Designing a helical binder for a Vibrio Orf172 domain protein

This site posed a mixed chemical problem. It combined aromatic and aliphatic side chains, which favor burial, with acids, amides and hydroxyls, which are costly to bury without a partner. The target was a bacteriophage T5 Orf172 DNA-binding domain-containing protein from Vibrio, or possibly one domain of it, and the binder was an 87-residue miniprotein. All structures and binding outcomes here came from computation, and none was measured.

Target sequence: MDGYIYILSNKAMPGLLKIGTTTDIEGRLSSLFNTSVPYPFTLLFYSQVMESYRAETEIFNRLNAYRCNDSREFFEIDLDKAKAVVSSVIEEINGLYVDEGLDRYYNVWTCPD

Starting binder: SEEAERVARELKRAHAEGREVIKELKALYRQENMEGAEKISRIIEETEAKLRAAKDPKVRKVYRVDIFMASVVRQLLLAKIARKANQ

Co-folded model of the target and the binder:
């Protein structure tokens, strides 16, 4: 599973960051601006990852102490710390693909016979 | 039948090209420098042009996969370069 990890903020919720995954950044930002929030979310960071769900799970595990609650993807953490954890996880996962995983990824997604 | 054969040859070529892209990405990553990153950018641009010209969905998917792989490798390379610059 490929996609993006993102970090968002919202003026209405100072001190909080929303961290998640999507295959479509612009579509996710558009869908998050609805009648439940008074301001649009601001995109602070995003990056591609080869296994987006695995990355999200590991990020949430490492950031669990800062997570507002288990039912929401909001974290009480400053941006620099959040970026460091997110970037580290993404590099760990994507790094596995350069040496051994690119051929496998290619075969799965181009010849699904 | 003639059209189907042309598409089959186009798909076979696209797969062969994608295998070469993988080999090149690995080599450019190992360069660990901006020259490598710039060459990956050119691979992306060239592959985007091929994607725009391709009509067959399977051929287009091969090119999209190539672009995604190249983007990931470029991102990793840039991160490694930045880390070395901070040492």
């Amino acid at each position: 599973m490929d996609g993006y990890i993102y970090i968002l903020s919202n003026k209405a919720m100072p001190g909080l960051l929303k961290i998640g995954t999507t295959t479509d950044i612009e579509g996710r930002l558009s869908s998050l601006f609805n009648t439940s929030v008074p301001y649009p979310f601001t995109l602070l960071f995003y990056s591609q990852v080869m296994e987006s769900y695995r990355a999200e799970t590991e990020i949430f595990n490492r950031l669990n102490a800062y997570r507002c609650n288990d039912s929401r993807e909001f974290f009480e953490i400053d941006l620099d710390k959040a970026k460091a954890v997110v970037s580290s996880v993404i590099e760990e996962i994507n790094g596995l693909y350069v040496d051994e995983g690119l051929d496998r990824y290619y075969n799965v997604w181009t010849c699904p016979d | 039948s003639e059209e189907a054969e042309r598409v089959a040859r186009e798909l076979k070529r696209a797969h062969a090209e994608g295998r070469e892209v993988i080999k090149e990405l690995k080599a450019l990553y190992r360069q660990e420098n901006m020259e490598g990153a710039e060459k990956i950018s050119r691979i992306i641009e060239e592959t985007e042009a091929k994607l725009r010209a391709a009509k067959d969905p399977k051929v287009r998917k091969v090119y999209r996969v190539d672009i995604f792989m190249a983007s990931v490798v470029r991102q990793l390379l840039l991160a490694k370069i930045a880390r070395k610059a901070n040492q």

The binder engaged through its first and third helices. From the first, Ile22 lay against target Leu102, Asp103 and Tyr106, Tyr29 touched target Val98, and Lys26 paired with target Asp103. The third ran from target Trp109 past Tyr105 and Met50 to Glu91. Each mutant carried its substitutions on the running best, initially this starting design, and was compared with it.

The first mutant had tyrosine in place of both Phe68 and Met69, and predicted binding was much weaker. In the third helix, Phe68 had rested on target Asp2, Gln48, Met50 and Tyr105, and Met69 on target Leu102, Tyr105 and Tyr106. The mutant could not be placed reliably, so its contacts were unknown. Burying new hydroxyls, or exchanging a flexible chain for a rigid ring, may have been costly.

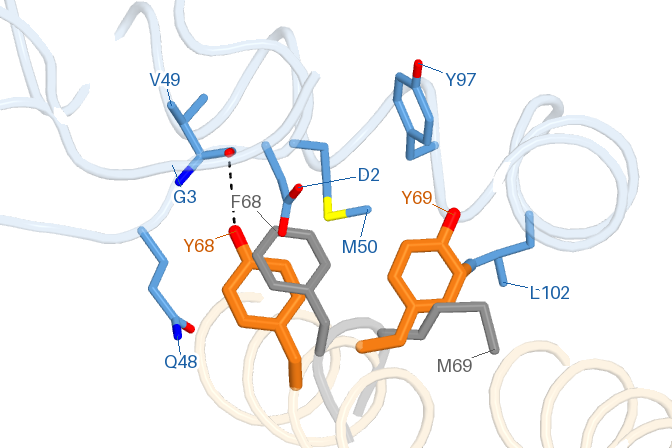
Tyrosine in place of Phe68 and Met69 near target Gln48, Met50 and Leu102, with old side chains gray, new ones orange and target residues blue. These views use one predicted model apiece and draw its polar contacts as dashes; the text follows the consensus of the predictions, so the two can differ.

With proline in place of Ser71 and glutamate in place of Val73, computed binding dropped sharply. Ser71 had only grazed target Gln48, and Val73 target Val98 and Leu102. No dependable complex emerged. Proline lacks the backbone NH that a helix needs, and glutamate would have brought charge near hydrocarbon, so either could have been responsible.

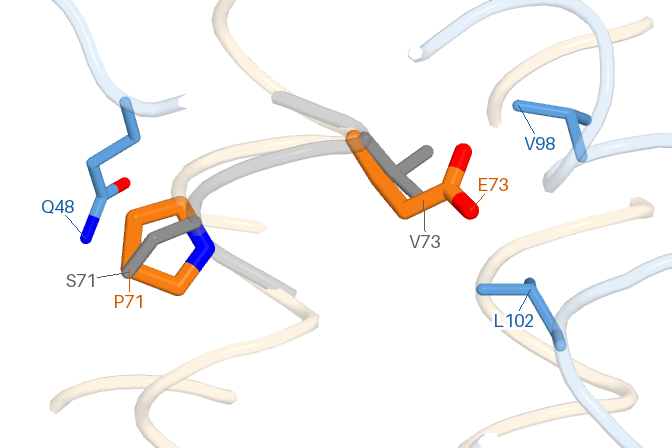
Proline in place of Ser71 and glutamate in place of Val73, laid onto the earlier pose beside target Gln48, Val98 and Leu102.

Lysine in place of Val65, with isoleucine in place of Val72, greatly reduced predicted binding. Val65 had nestled among target Tyr105, Tyr106, Trp109 and Thr110, while Val72 met target Met50 and Asn94. The new arrangement was uncertain, but a long charged chain was plausibly a poor match for the aromatic cluster.

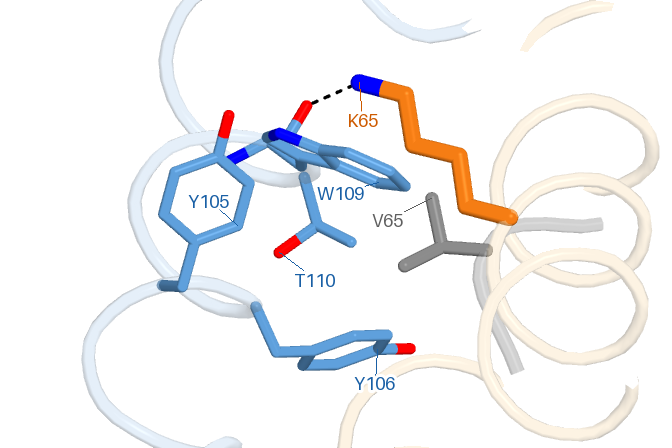
Lysine in place of Val65 among target Tyr105, Tyr106, Trp109 and Thr110.

Tryptophan in place of both Val72 and Val73 brought a steep fall in predicted affinity. These valines had faced target Met50 and Asn94, and Val98 and Leu102, respectively. Adjacent indole rings may have been too bulky for the helix to seat, though there was no trustworthy structure to confirm it.

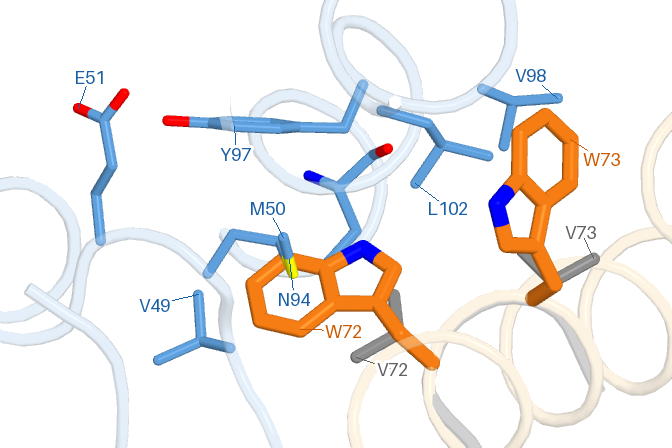
Tryptophan in place of Val72 and Val73, laid onto the earlier pose near target Met50, Asn94, Val98 and Leu102.

The next mutant had asparagine in place of His15 and methionine in place of Val65, and computed binding went down. His15, in the first helix, had touched target Thr110 and made a backbone hydrogen bond to target Tyr106. The binding mode became unclear. Methionine kept position 65 nonpolar, but its length may not have suited the space.

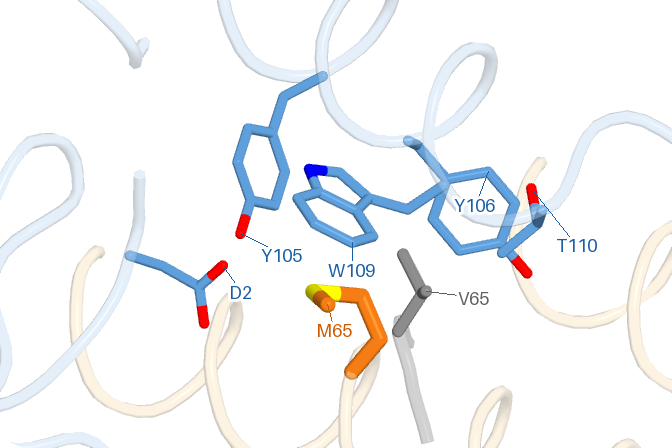
Methionine in place of Val65 beside target Tyr105, Tyr106, Trp109 and Thr110.

Phenylalanine in place of Lys61 and threonine in place of Val65 weakened predicted binding. Lys61 had lain along target Trp109 and hydrogen-bonded to its backbone, a bond that a phenyl ring cannot donate. Threonine kept valine's shape but offered a hydroxyl to the aromatic cluster. Without a reliable pose, both explanations remained conjecture.

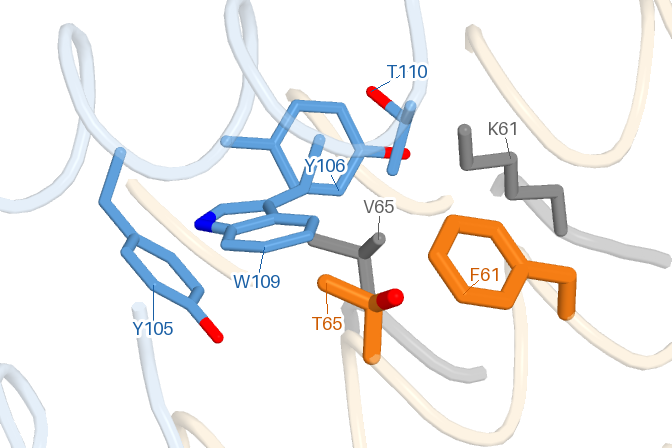
Phenylalanine in place of Lys61 and threonine in place of Val65 near target Tyr105, Tyr106, Trp109 and Thr110.

Isoleucine in place of Val65 came with lysine in place of Arg83, and predicted affinity fell. Arg83, far along the third helix, had formed a salt bridge with target Glu91. Both substitutions were conservative, yet the complex was poorly defined. An extra carbon might have crowded the aromatic cluster, or lysine might have reached the acid less well.

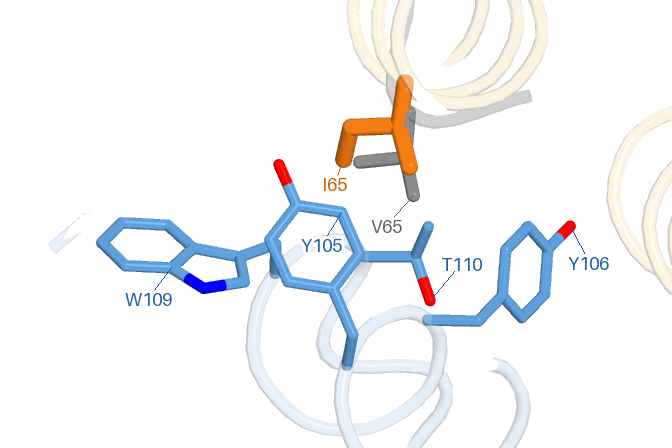
Isoleucine in place of Val65 against target Tyr105, Tyr106, Trp109 and Thr110.

For tryptophan in place of Val73 and asparagine in place of Arg83, predicted binding was far weaker. Again no clear binding mode appeared. Short, neutral asparagine could not reproduce the salt bridge to target Glu91, and tryptophan added considerable bulk where valine had merely brushed target Val98 and Leu102.

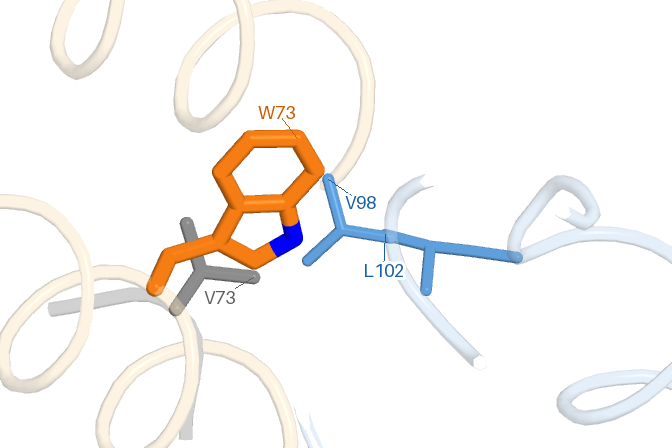
Tryptophan in place of Val73 near target Val98 and Leu102.

Arginine in place of His15, with serine in place of Gln75, left predicted binding essentially unchanged. Arg15 kept the backbone bond to target Tyr106 and added a hydrogen bond to the backbone of target Thr110. In the third helix, Ser75 lost the bond that the longer glutamine had made to target Ser47. Gain and loss may have cancelled, and the starting design remained the running best.

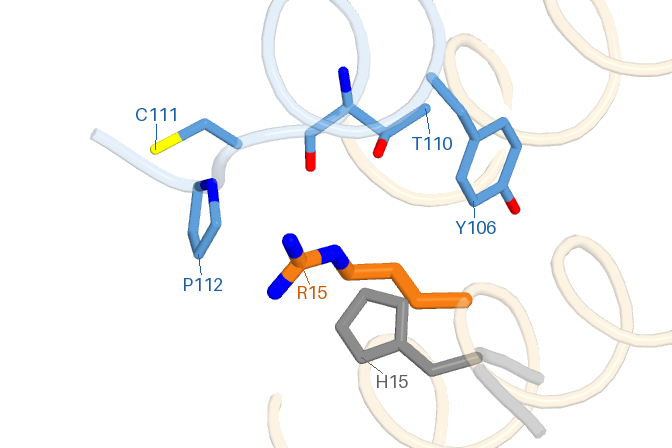
Arginine in place of His15 near target Tyr106, Thr110, Cys111 and Pro112.

Arginine in place of His15, this time with glutamine in place of Asp66, improved predicted binding greatly. Arg15 again bonded to target Tyr106 and the Thr110 backbone, and also rested on target Pro112. In the third helix, Asp66 had hardly reached target Tyr106, whereas Gln66 both lay against it and hydrogen-bonded to it. A longer, neutral side chain probably suited that ring better than a short acid. Binder Ala14 also gained a backbone bond to the same tyrosine. Neither substitution was tested alone, and both were carried forward in the new running best.

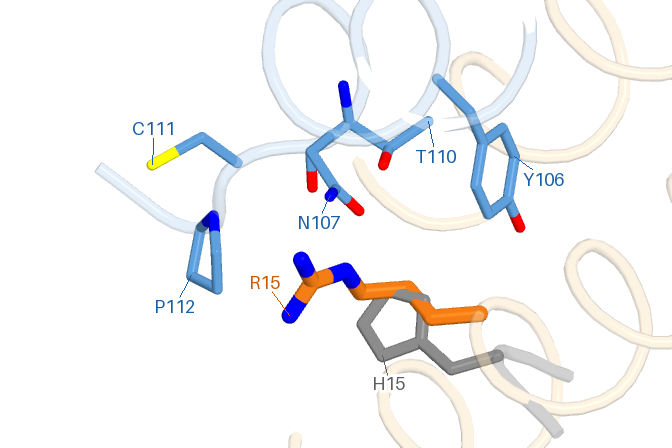
Arginine in place of His15 beside target Tyr106, Asn107, Thr110 and Pro112.

Tryptophan in place of Gln66 and phenylalanine in place of Leu76 sent computed binding down sharply. Trp66 kept the same kinds of contact with target Tyr106. Leu76, in the third helix, had touched target Glu91 and Val98, and Phe76 reached Asn94 and Gly95 as well. However, binder Gln75 lost its bonds to target Ser47 and the Gln48 backbone, and binder Val62 left target Tyr106. The larger rings may have nudged the helix out of its seat.

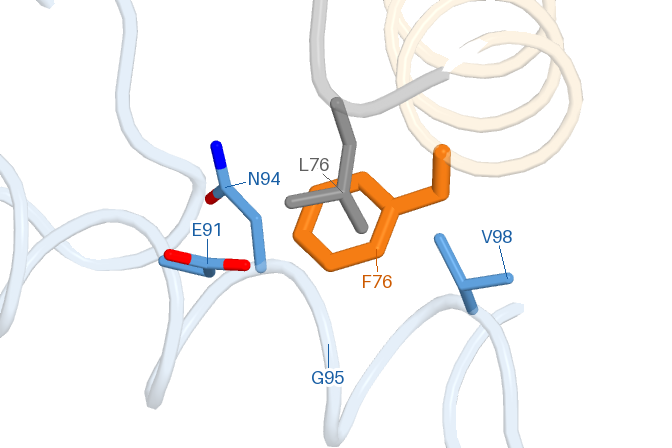
Phenylalanine in place of Leu76 against target Glu91, Asn94, Gly95 and Val98.

With histidine in place of Val62 and tryptophan in place of Phe68, predicted affinity rose. His62, in the third helix, kept valine's contacts with target Tyr106 and Thr110 and added a hydrogen bond to the tyrosine. Trp68 gave up target Met50 but extended to Gly3 and Tyr4, and hydrogen-bonded to Tyr105. Binder Ser71 gained a bond to target Gln48, although Arg15 lost its backbone bond to target Tyr106. Rings that can both pack and hydrogen-bond seemed well matched to these tyrosines. The pair was kept, making this mutant the running best.

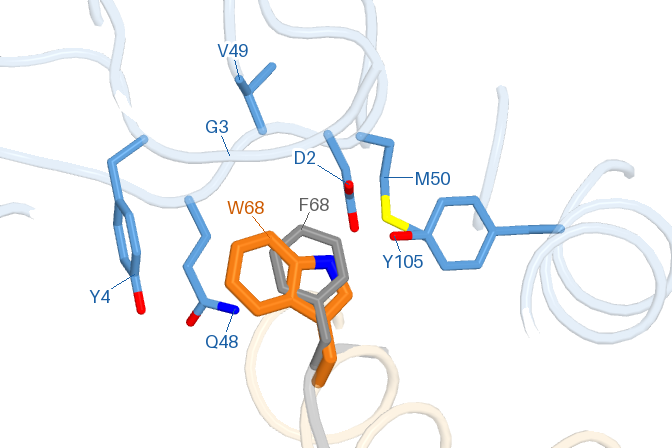
Tryptophan in place of Phe68 among target Asp2, Gly3, Tyr4, Gln48, Met50 and Tyr105.

Asparagine in place of Lys26 and alanine in place of Val72 caused a large loss of predicted binding. Asn26 could not maintain the salt bridge to target Asp103, and Ala72 only skimmed target Gln48, Met50 and Asn94, where valine had packed. Binder Arg15 also lost its bonds to target Thr110. Shortening a contact on each helix probably loosened the interface as a whole.

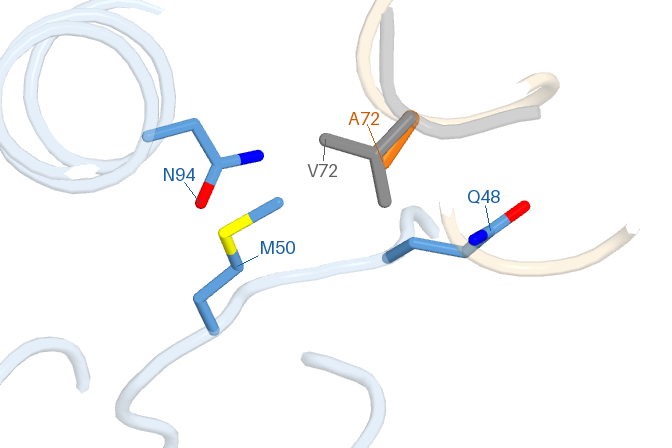
Alanine in place of Val72 facing target Gln48, Met50 and Asn94.

Predicted binding stayed about level with leucine in place of Met69 and lysine in place of Val72. Leu69 held target Leu102 and Tyr106 but lost Tyr105. Lys72 still touched target Met50 and formed a salt bridge with target Asp2. The binder shifted, and its Trp68 left target Asp2 and Gly3. The new charge pair may have offset lost packing, and the running best was retained.

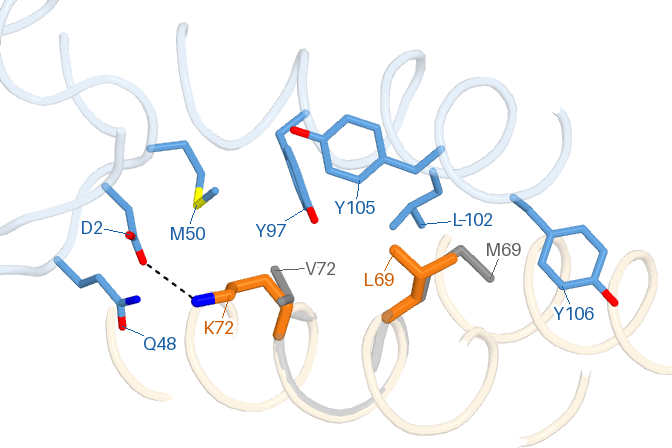
Leucine in place of Met69 and lysine in place of Val72 near target Asp2, Met50, Leu102 and Tyr106, with the old binder laid onto the new pose.

Threonine in place of His62 and methionine in place of Trp68 reduced predicted binding. Thr62 still touched target Tyr106 and Thr110, but without the hydrogen bond. Met68 kept only its packing on target Tyr105, and the binder moved. This fitted the idea that the polar rings were useful, without separating their contributions.

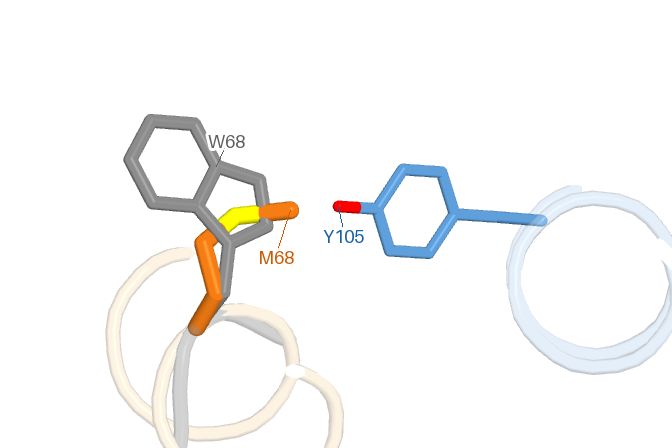
Methionine in place of Trp68 beside target Tyr105, with the old binder laid onto the new pose.

With phenylalanine in place of Met69 and glutamine in place of Leu76, predicted affinity fell steeply. Phe69 added target Met50 and Trp109 to methionine's contacts, and Gln76 kept leucine's neighbors while bonding to the backbone of target Glu91. Those contacts did not explain the drop. Elsewhere, binder Ala14 and Arg15 lost their bonds to target Tyr106 and Thr110, so a rigid ring or a polar amide may have disturbed the overall fit.

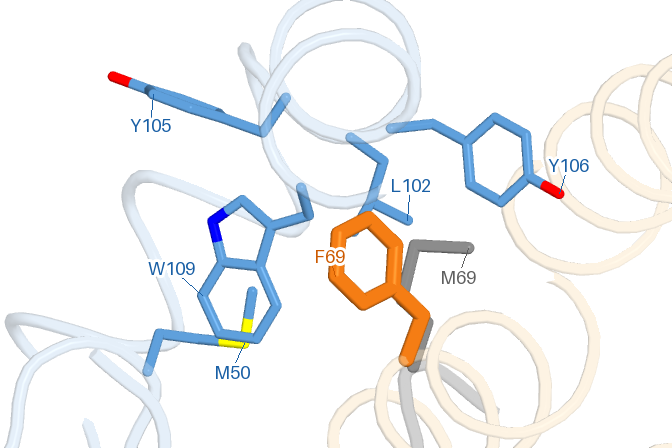
Phenylalanine in place of Met69 among target Met50, Leu102, Tyr105, Tyr106 and Trp109.

The best design overall therefore carried Arg15, His62, Gln66 and Trp68. Its modelled interface was well defined, and its predicted binding was far stronger than that of the starting design.

Final binder: SEEAERVARELKRARAEGREVIKELKALYRQENMEGAEKISRIIEETEAKLRAAKDPKVRKHYRVQIWMASVVRQLLLAKIARKANQ

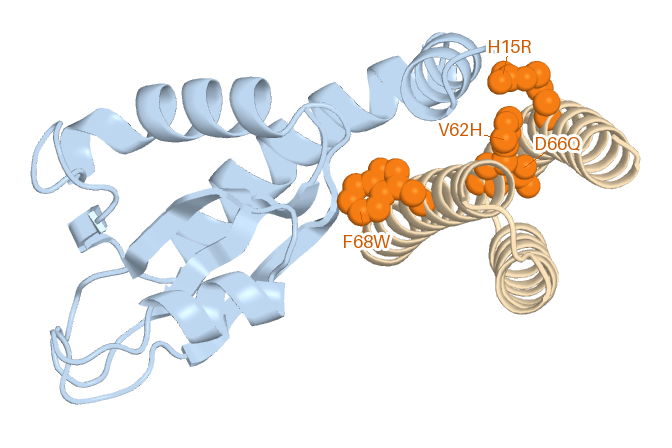
The final complex, with the target pale blue, the binder pale orange and side chains that differ from the start as orange spheres.

Because substitutions always came in pairs, the lessons for single positions remained inferences. The predictions favored surrounding target Tyr105 and Tyr106 with side chains that both pack and hydrogen-bond, namely binder His62, Gln66 and Trp68, while Arg15 reached target Thr110. Among these they favored a nonpolar core of modest size: valine at binder position 65, a nonaromatic chain at 69 and leucine at 76, supported by Ile22. Valine suited position 72, though lysine reaching target Asp2 was tolerated alongside Leu69. Around the edge, they favored keeping binder Lys26 and Arg83 opposite target Asp103 and Glu91, Lys61 along target Trp109, and Gln75 within reach of target Ser47.

The choices to avoid, by these predictions, were replacing binder Val65, putting aromatic rings at 69, 72, 73 or 76, inserting proline into the third helix, and shortening the residues that formed salt bridges. Extra local contacts did not raise computed binding when they came with the loss of hydrogen bonds elsewhere.